The target is the gas vesicle synthesis protein GvpO from Haloquadratum walsbyi.

Target sequence: MSEENKHEGETETVADTETVEPIGIIEAQECAKTAAEELFDHDFKSVIKAETNDNNEWRAVIELVERRAVPDTQDIIGRYELNLTTTGNVAGYELLERYQRGDMKEEI

Starting minibinder sequence: SERREEREFLRRMGRLPPGRAMLEKVAAMFEGMAAGTGPFATPDMSEEARRRKRREARFLRRYLAANQ

Every structure and every statement about binding here comes from computation, not from measurement.

## Design 1: M29D

The starting binder is the first reference, the design to beat. M29D replaces its Met29, in helix 2, which rests against the target's Leu39, Phe40 and Tyr93. When binding is examined, the predicted result is a gain over the reference. Asp29 keeps only the Tyr93 contact but adds a hydrogen bond to it, which probably outweighs the lost nonpolar packing. This design becomes the reference.

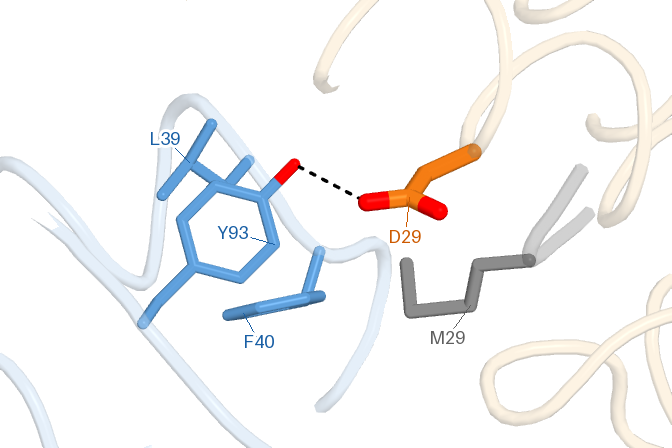
M29D beside target Leu39, Phe40 and Tyr93, with the old side chain gray, the new one orange and target residues blue. Here and below, any dashes link polar atoms that lie close in one sampled model; a bond that most other predictions lack is treated as absent in the text.

## Design 2: D29R

D29R exchanges the aspartate bonded to target Tyr93 for a long, positive side chain. Compared with the reference, it produces far looser predicted binding. The binder has no reliable placement, perhaps because arginine cannot reproduce aspartate's short-range hydrogen bond. Asp29 stays.

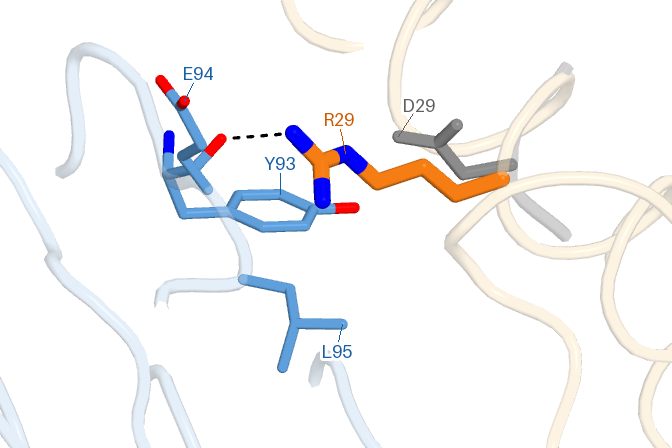
D29R beside target Tyr93, Glu94 and Leu95.

## Design 3: V26Y

V26Y enlarges a helix 2 valine nestled against target Leu39 and Tyr93. Set against the reference, the variant is predicted to bind much more weakly. Its contacts are uncertain, but a tyrosine ring is probably too bulky for a space that suits valine. Val26 is kept.

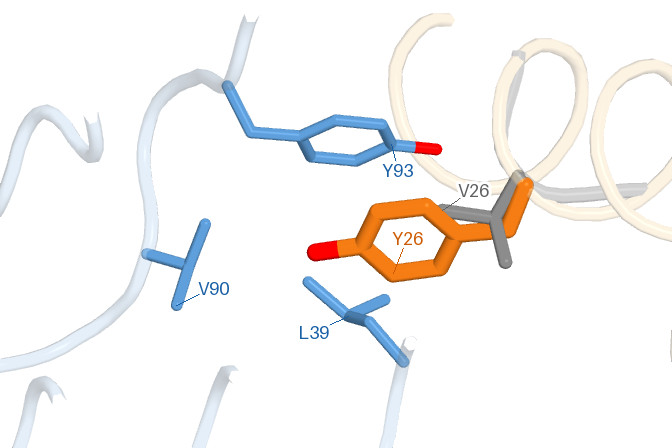
V26Y laid onto the reference pose, with target Leu39, Val90 and Tyr93.

## Design 4: D29E

D29E lengthens the binder's acidic partner for target Tyr93 by one methylene group. The modelled variant seems to bind far less strongly than the reference. No dependable binding arrangement emerges. Since the charge is unchanged, the advantage of Asp29 likely lies in its reach and geometry, and it remains in place.

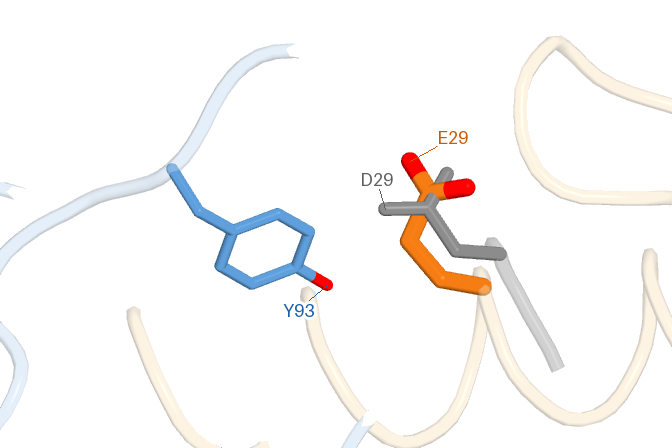
D29E beside target Tyr93.

## Design 5: R11V/F40P

R11V/F40P alters Arg11 in helix 1, which has no steady target contact, and the binder's loop residue Phe40, which lies against the target's Phe40, Tyr80, Tyr93 and Leu95. Should these swaps be made, recognition of the target is expected to deteriorate. The resulting complex is uncertain. Losing the aromatic ring is a plausible cause, though neither swap is tested alone, and both are dropped.

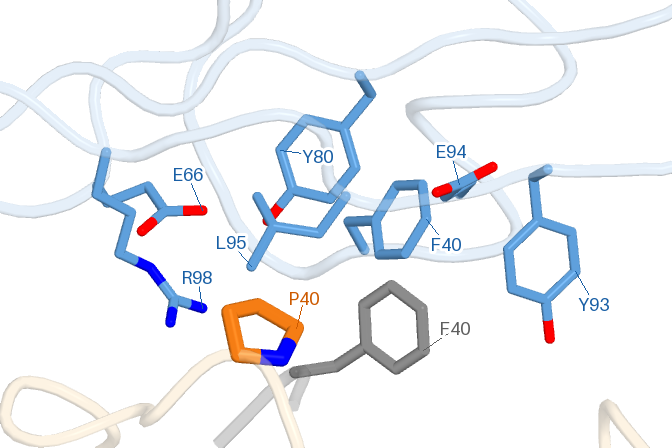
F40P laid onto the reference pose, with target residues including Phe40, Tyr80, Tyr93 and Leu95.

## Design 6: R7K

R7K changes a helix 1 arginine that makes no lasting contact with the target. The prediction classes this swap as roughly affinity-neutral. Lys7 finds no steady partner either and preserves the charge, which probably explains the tolerance. The reference keeps Arg7.

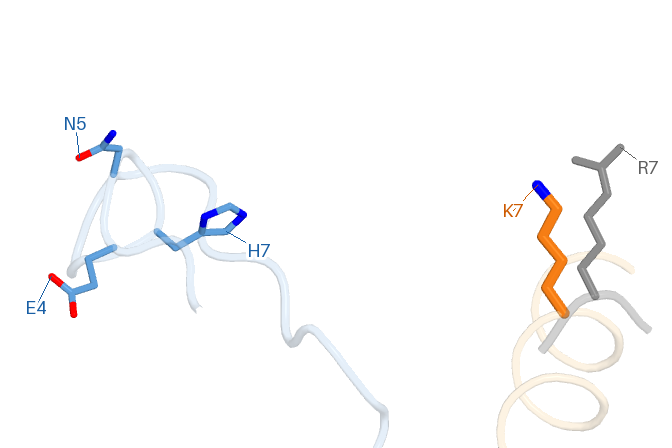
R7K with target Glu4, Asn5 and His7.

## Design 7: K53R

K53R replaces a helix 3 lysine that hydrogen-bonds to the backbone of target Leu39 and forms a salt bridge with target Asp41. For binding, the computed result is approximate parity with the reference. Arg53 retains the salt bridge and bonds to the backbone of target Glu38 instead, while binder Met33 loses contact with target Phe40. Either long, positive side chain appears to serve, and Lys53 stays.

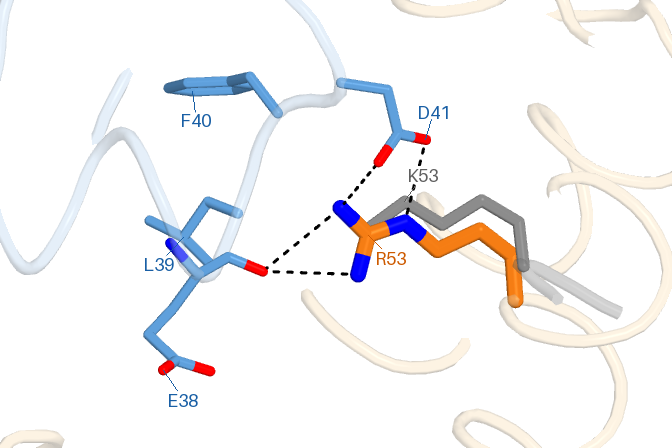
K53R beside target Glu38, Leu39, Phe40 and Asp41.

## Design 8: D44S/A49F

D44S/A49F changes the loop residue Asp44, salt-bridged to target Arg67, and Ala49 in helix 3, which only grazes target Asp41. Relative to the reference, the pair produces looser predicted binding. Ser44 merely brushes target Glu66, and Phe49 lies against target Asp41. The cost could come from the missing salt bridge, from a nonpolar ring beside a carboxylate, or from both. Neither swap is kept.

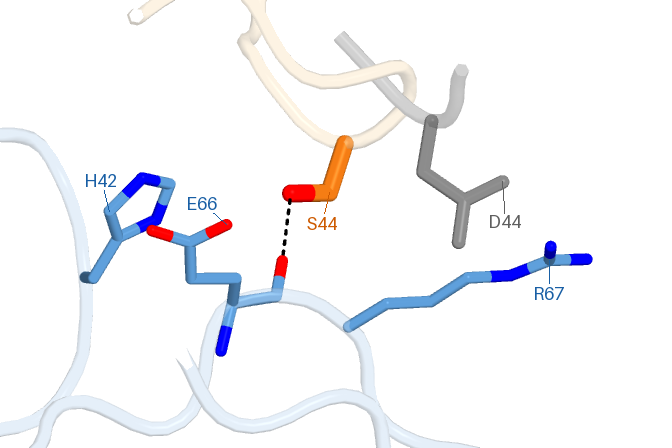
D44S beside target His42, Glu66 and Arg67.

## Design 9: K53H

K53H puts histidine in place of the lysine that engages the target's Leu39 backbone and Asp41 side chain. Against the reference, this variant is predicted to bind more weakly. His53 touches and hydrogen-bonds to Asp41, but the salt bridge and backbone bond are gone. Binder Met33 also leaves target Phe40, as it does without penalty in K53R, so histidine's shorter reach and largely neutral state are the likelier causes. Lys53 is retained.

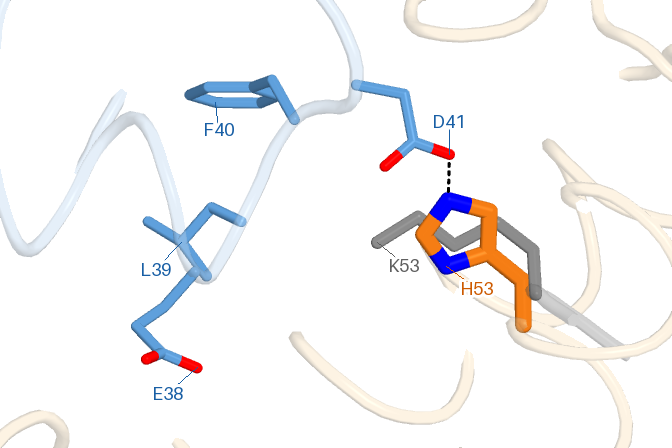
K53H beside target Glu38, Leu39, Phe40 and Asp41.

## Design 10: E8P/F40W

E8P/F40W replaces Glu8 in helix 1, which lacks a steady target partner, and the binder's Phe40, seated against target Phe40, Tyr80, Tyr93 and Leu95. With both swaps made, recognition is predicted to deteriorate. The new contacts cannot be assigned with confidence. Proline may disrupt the helix and tryptophan may crowd the site, but the effects cannot be separated. The reference stands.

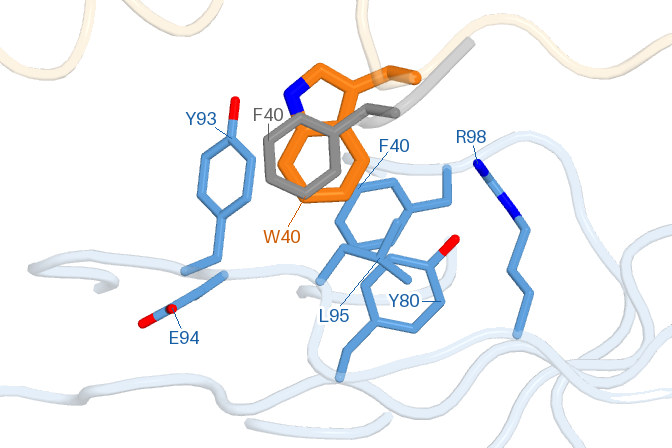
F40W with target residues including Phe40, Tyr80, Tyr93 and Leu95.

## Design 11: F40Y/A49K

F40Y/A49K adds a hydroxyl to that same binder ring in its largely aromatic site, and puts lysine where Ala49 skims target Asp41. The prediction marks the pair as affinity-enhancing. Tyr40 preserves the ring's contacts and adds a hydrogen bond to the backbone of target Leu95. Lys49 lies along target Asp41 and bonds to its backbone. Adding polar bonds without sacrificing packing probably helps, although neither swap can be credited alone. Both join Asp29 in the new reference.

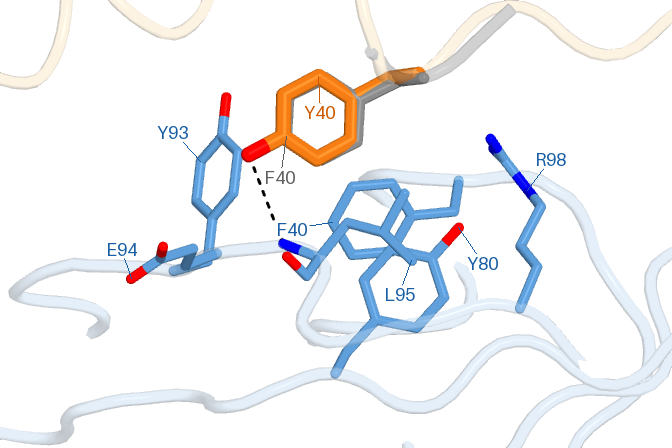
F40Y with target residues including Phe40, Tyr80, Tyr93 and Leu95.

## Design 12: M13K

M13K introduces a charge in helix 1, where Met13 makes only glancing contact with target Glu38 and Leu39. The predicted result for binding is a large loss relative to the reference. No trustworthy pose emerges, and such light contacts do not explain the drop. Methionine may support the binder's own fold, and it is kept.

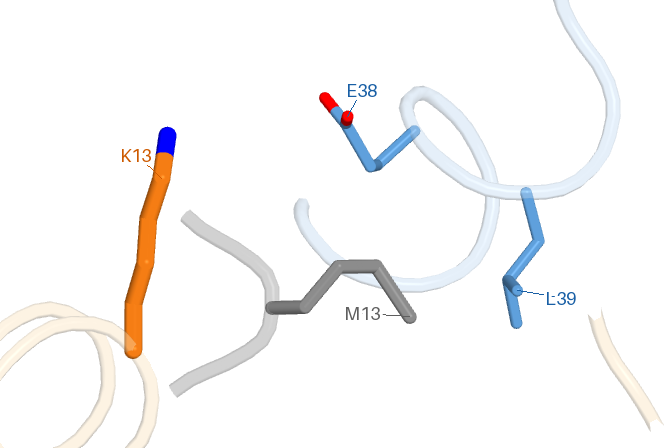
M13K laid onto the reference pose, with target Glu38 and Leu39.

## Design 13: F30K/M33F

F30K/M33F changes two helix 2 residues: Phe30, which leans on target Leu39, and Met33, which meets target Phe40. Compared with the reference, the pair produces much looser modelled binding. Lys30 hydrogen-bonds to the backbone of target Glu38, and Phe33 contacts target Phe40, Asp41 and His42. Elsewhere, binder Tyr40 gains a backbone bond to target His42 but loses its bond to Leu95, and binder Met22 parts from target Ala91 and Gly92. The new contacts apparently fail to repay this wider disturbance, and both swaps are discarded.

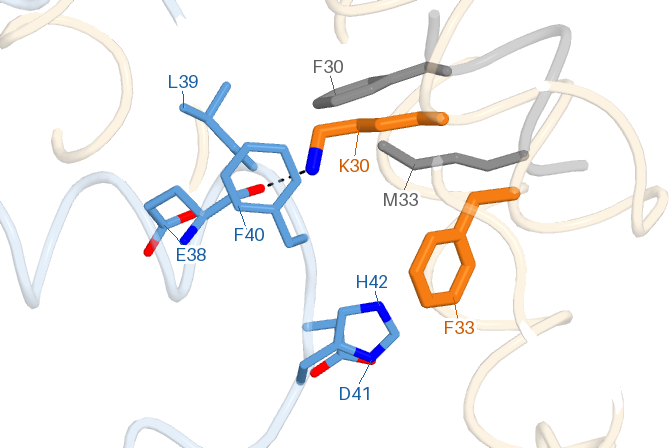
F30K/M33F beside target Glu38, Leu39, Phe40, Asp41 and His42.

## Design 14: F30L

F30L replaces the binder ring resting on target Leu39 with a smaller nonpolar group. Here the comparison with the reference predicts weaker binding. Leu30 hardly reaches Leu39, and a new backbone hydrogen bond from binder Ala41 to target Arg98 does not appear to compensate. This suggests that the position needs size as well as hydrophobicity. Phe30 stays.

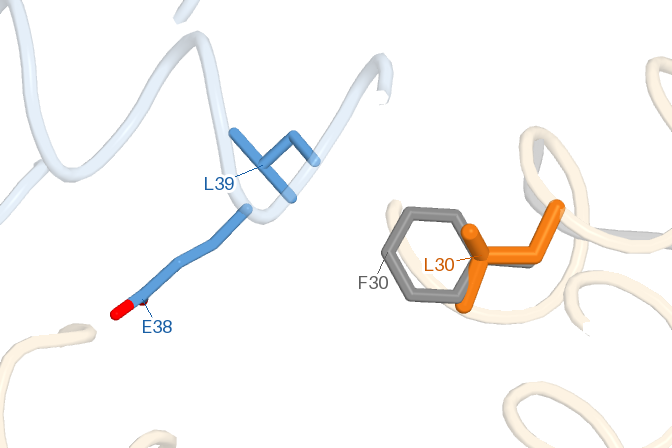
F30L beside target Glu38 and Leu39.

## Design 15: F9N

F9N puts a small polar residue in place of Phe9, a helix 1 residue with no persistent target contact. In the prediction, the variant seems to bind far less strongly than the reference. Its placement is unresolved, and interface contacts offer no explanation. Phe9 may help hold the binder's helices together, and it is retained.

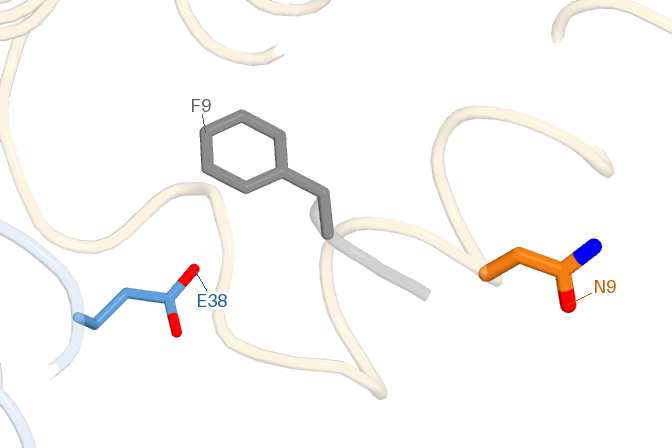
F9N laid onto the reference pose, with target Glu38.

## Design 16: P17F

P17F replaces a proline that sits against target Asn89 in the loop after helix 1. The modelled variant appears to bind far more strongly than the reference. Phe17 settles onto target Leu39 and Val90. Target Asn89 now takes a backbone hydrogen bond from binder Arg15 and contacts binder Pro18, while binder Tyr40 also reaches target Glu94. The ring probably covers more nonpolar surface, and removing proline may let the loop fit more closely. This design becomes the reference.

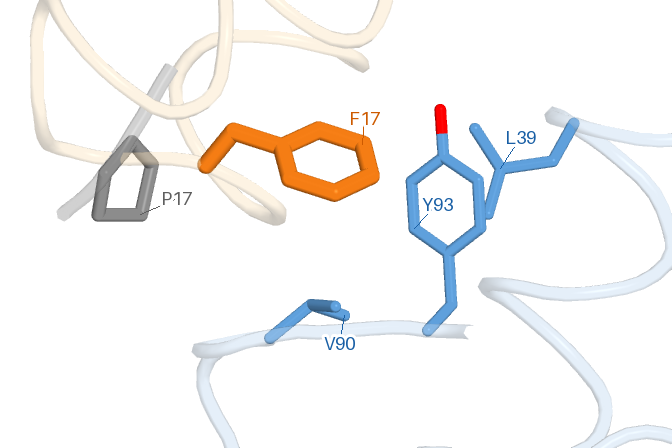
P17F with the old binder laid onto the new pose, beside target Leu39, Val90 and Tyr93.

## What the predictions favor

The best design overall carries M29D/F40Y/A49K/P17F and is predicted to bind far better than the start, with a confidently modelled interface.

Final sequence: SERREEREFLRRMGRLFPGRAMLEKVAADFEGMAAGTGPYATPDMSEEKRRRKRREARFLRRYLAANQ

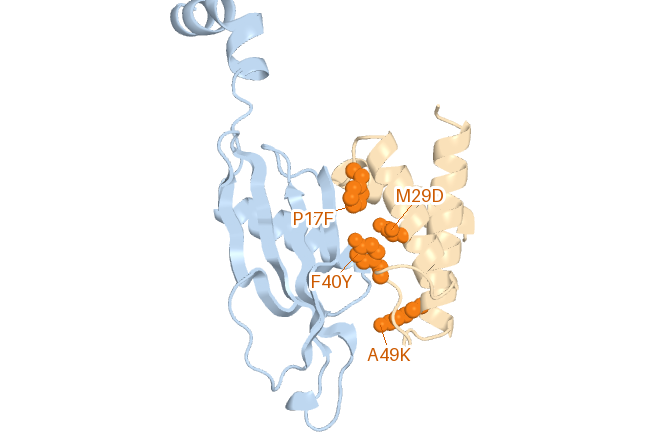
The whole final complex, with the target pale blue, the binder pale orange and side chains that differ from the start as orange spheres.

The predictions favor a binder that covers the target's nonpolar surface around Leu39, Phe40, Val90 and Tyr93 with closely fitted side chains. On the binder, that means phenylalanine at 17 and 30, a compact valine at 26, and tyrosine or phenylalanine at 40, with Met22 and Met33 adding to the packing. Position 29 does best with a short aspartate that hydrogen-bonds to target Tyr93.

Around this center, the favored design pairs opposite charges. Binder Arg12 meets target Glu38, binder Asp44 meets target Arg67, and binder Lys49 and Arg52 engage target Asp41. Binder position 53 accepts lysine or arginine, both long enough to bond to the target's backbone.

The predictions disfavor glutamate or arginine at binder position 29, tyrosine at 26, leucine at 30 and histidine at 53. Proline or tryptophan at 40 and serine at 44 are suspect, but appear only alongside other swaps. Polar replacements for the binder's Phe9 and Met13 are strongly disfavored, even though those residues make little or no contact with the target.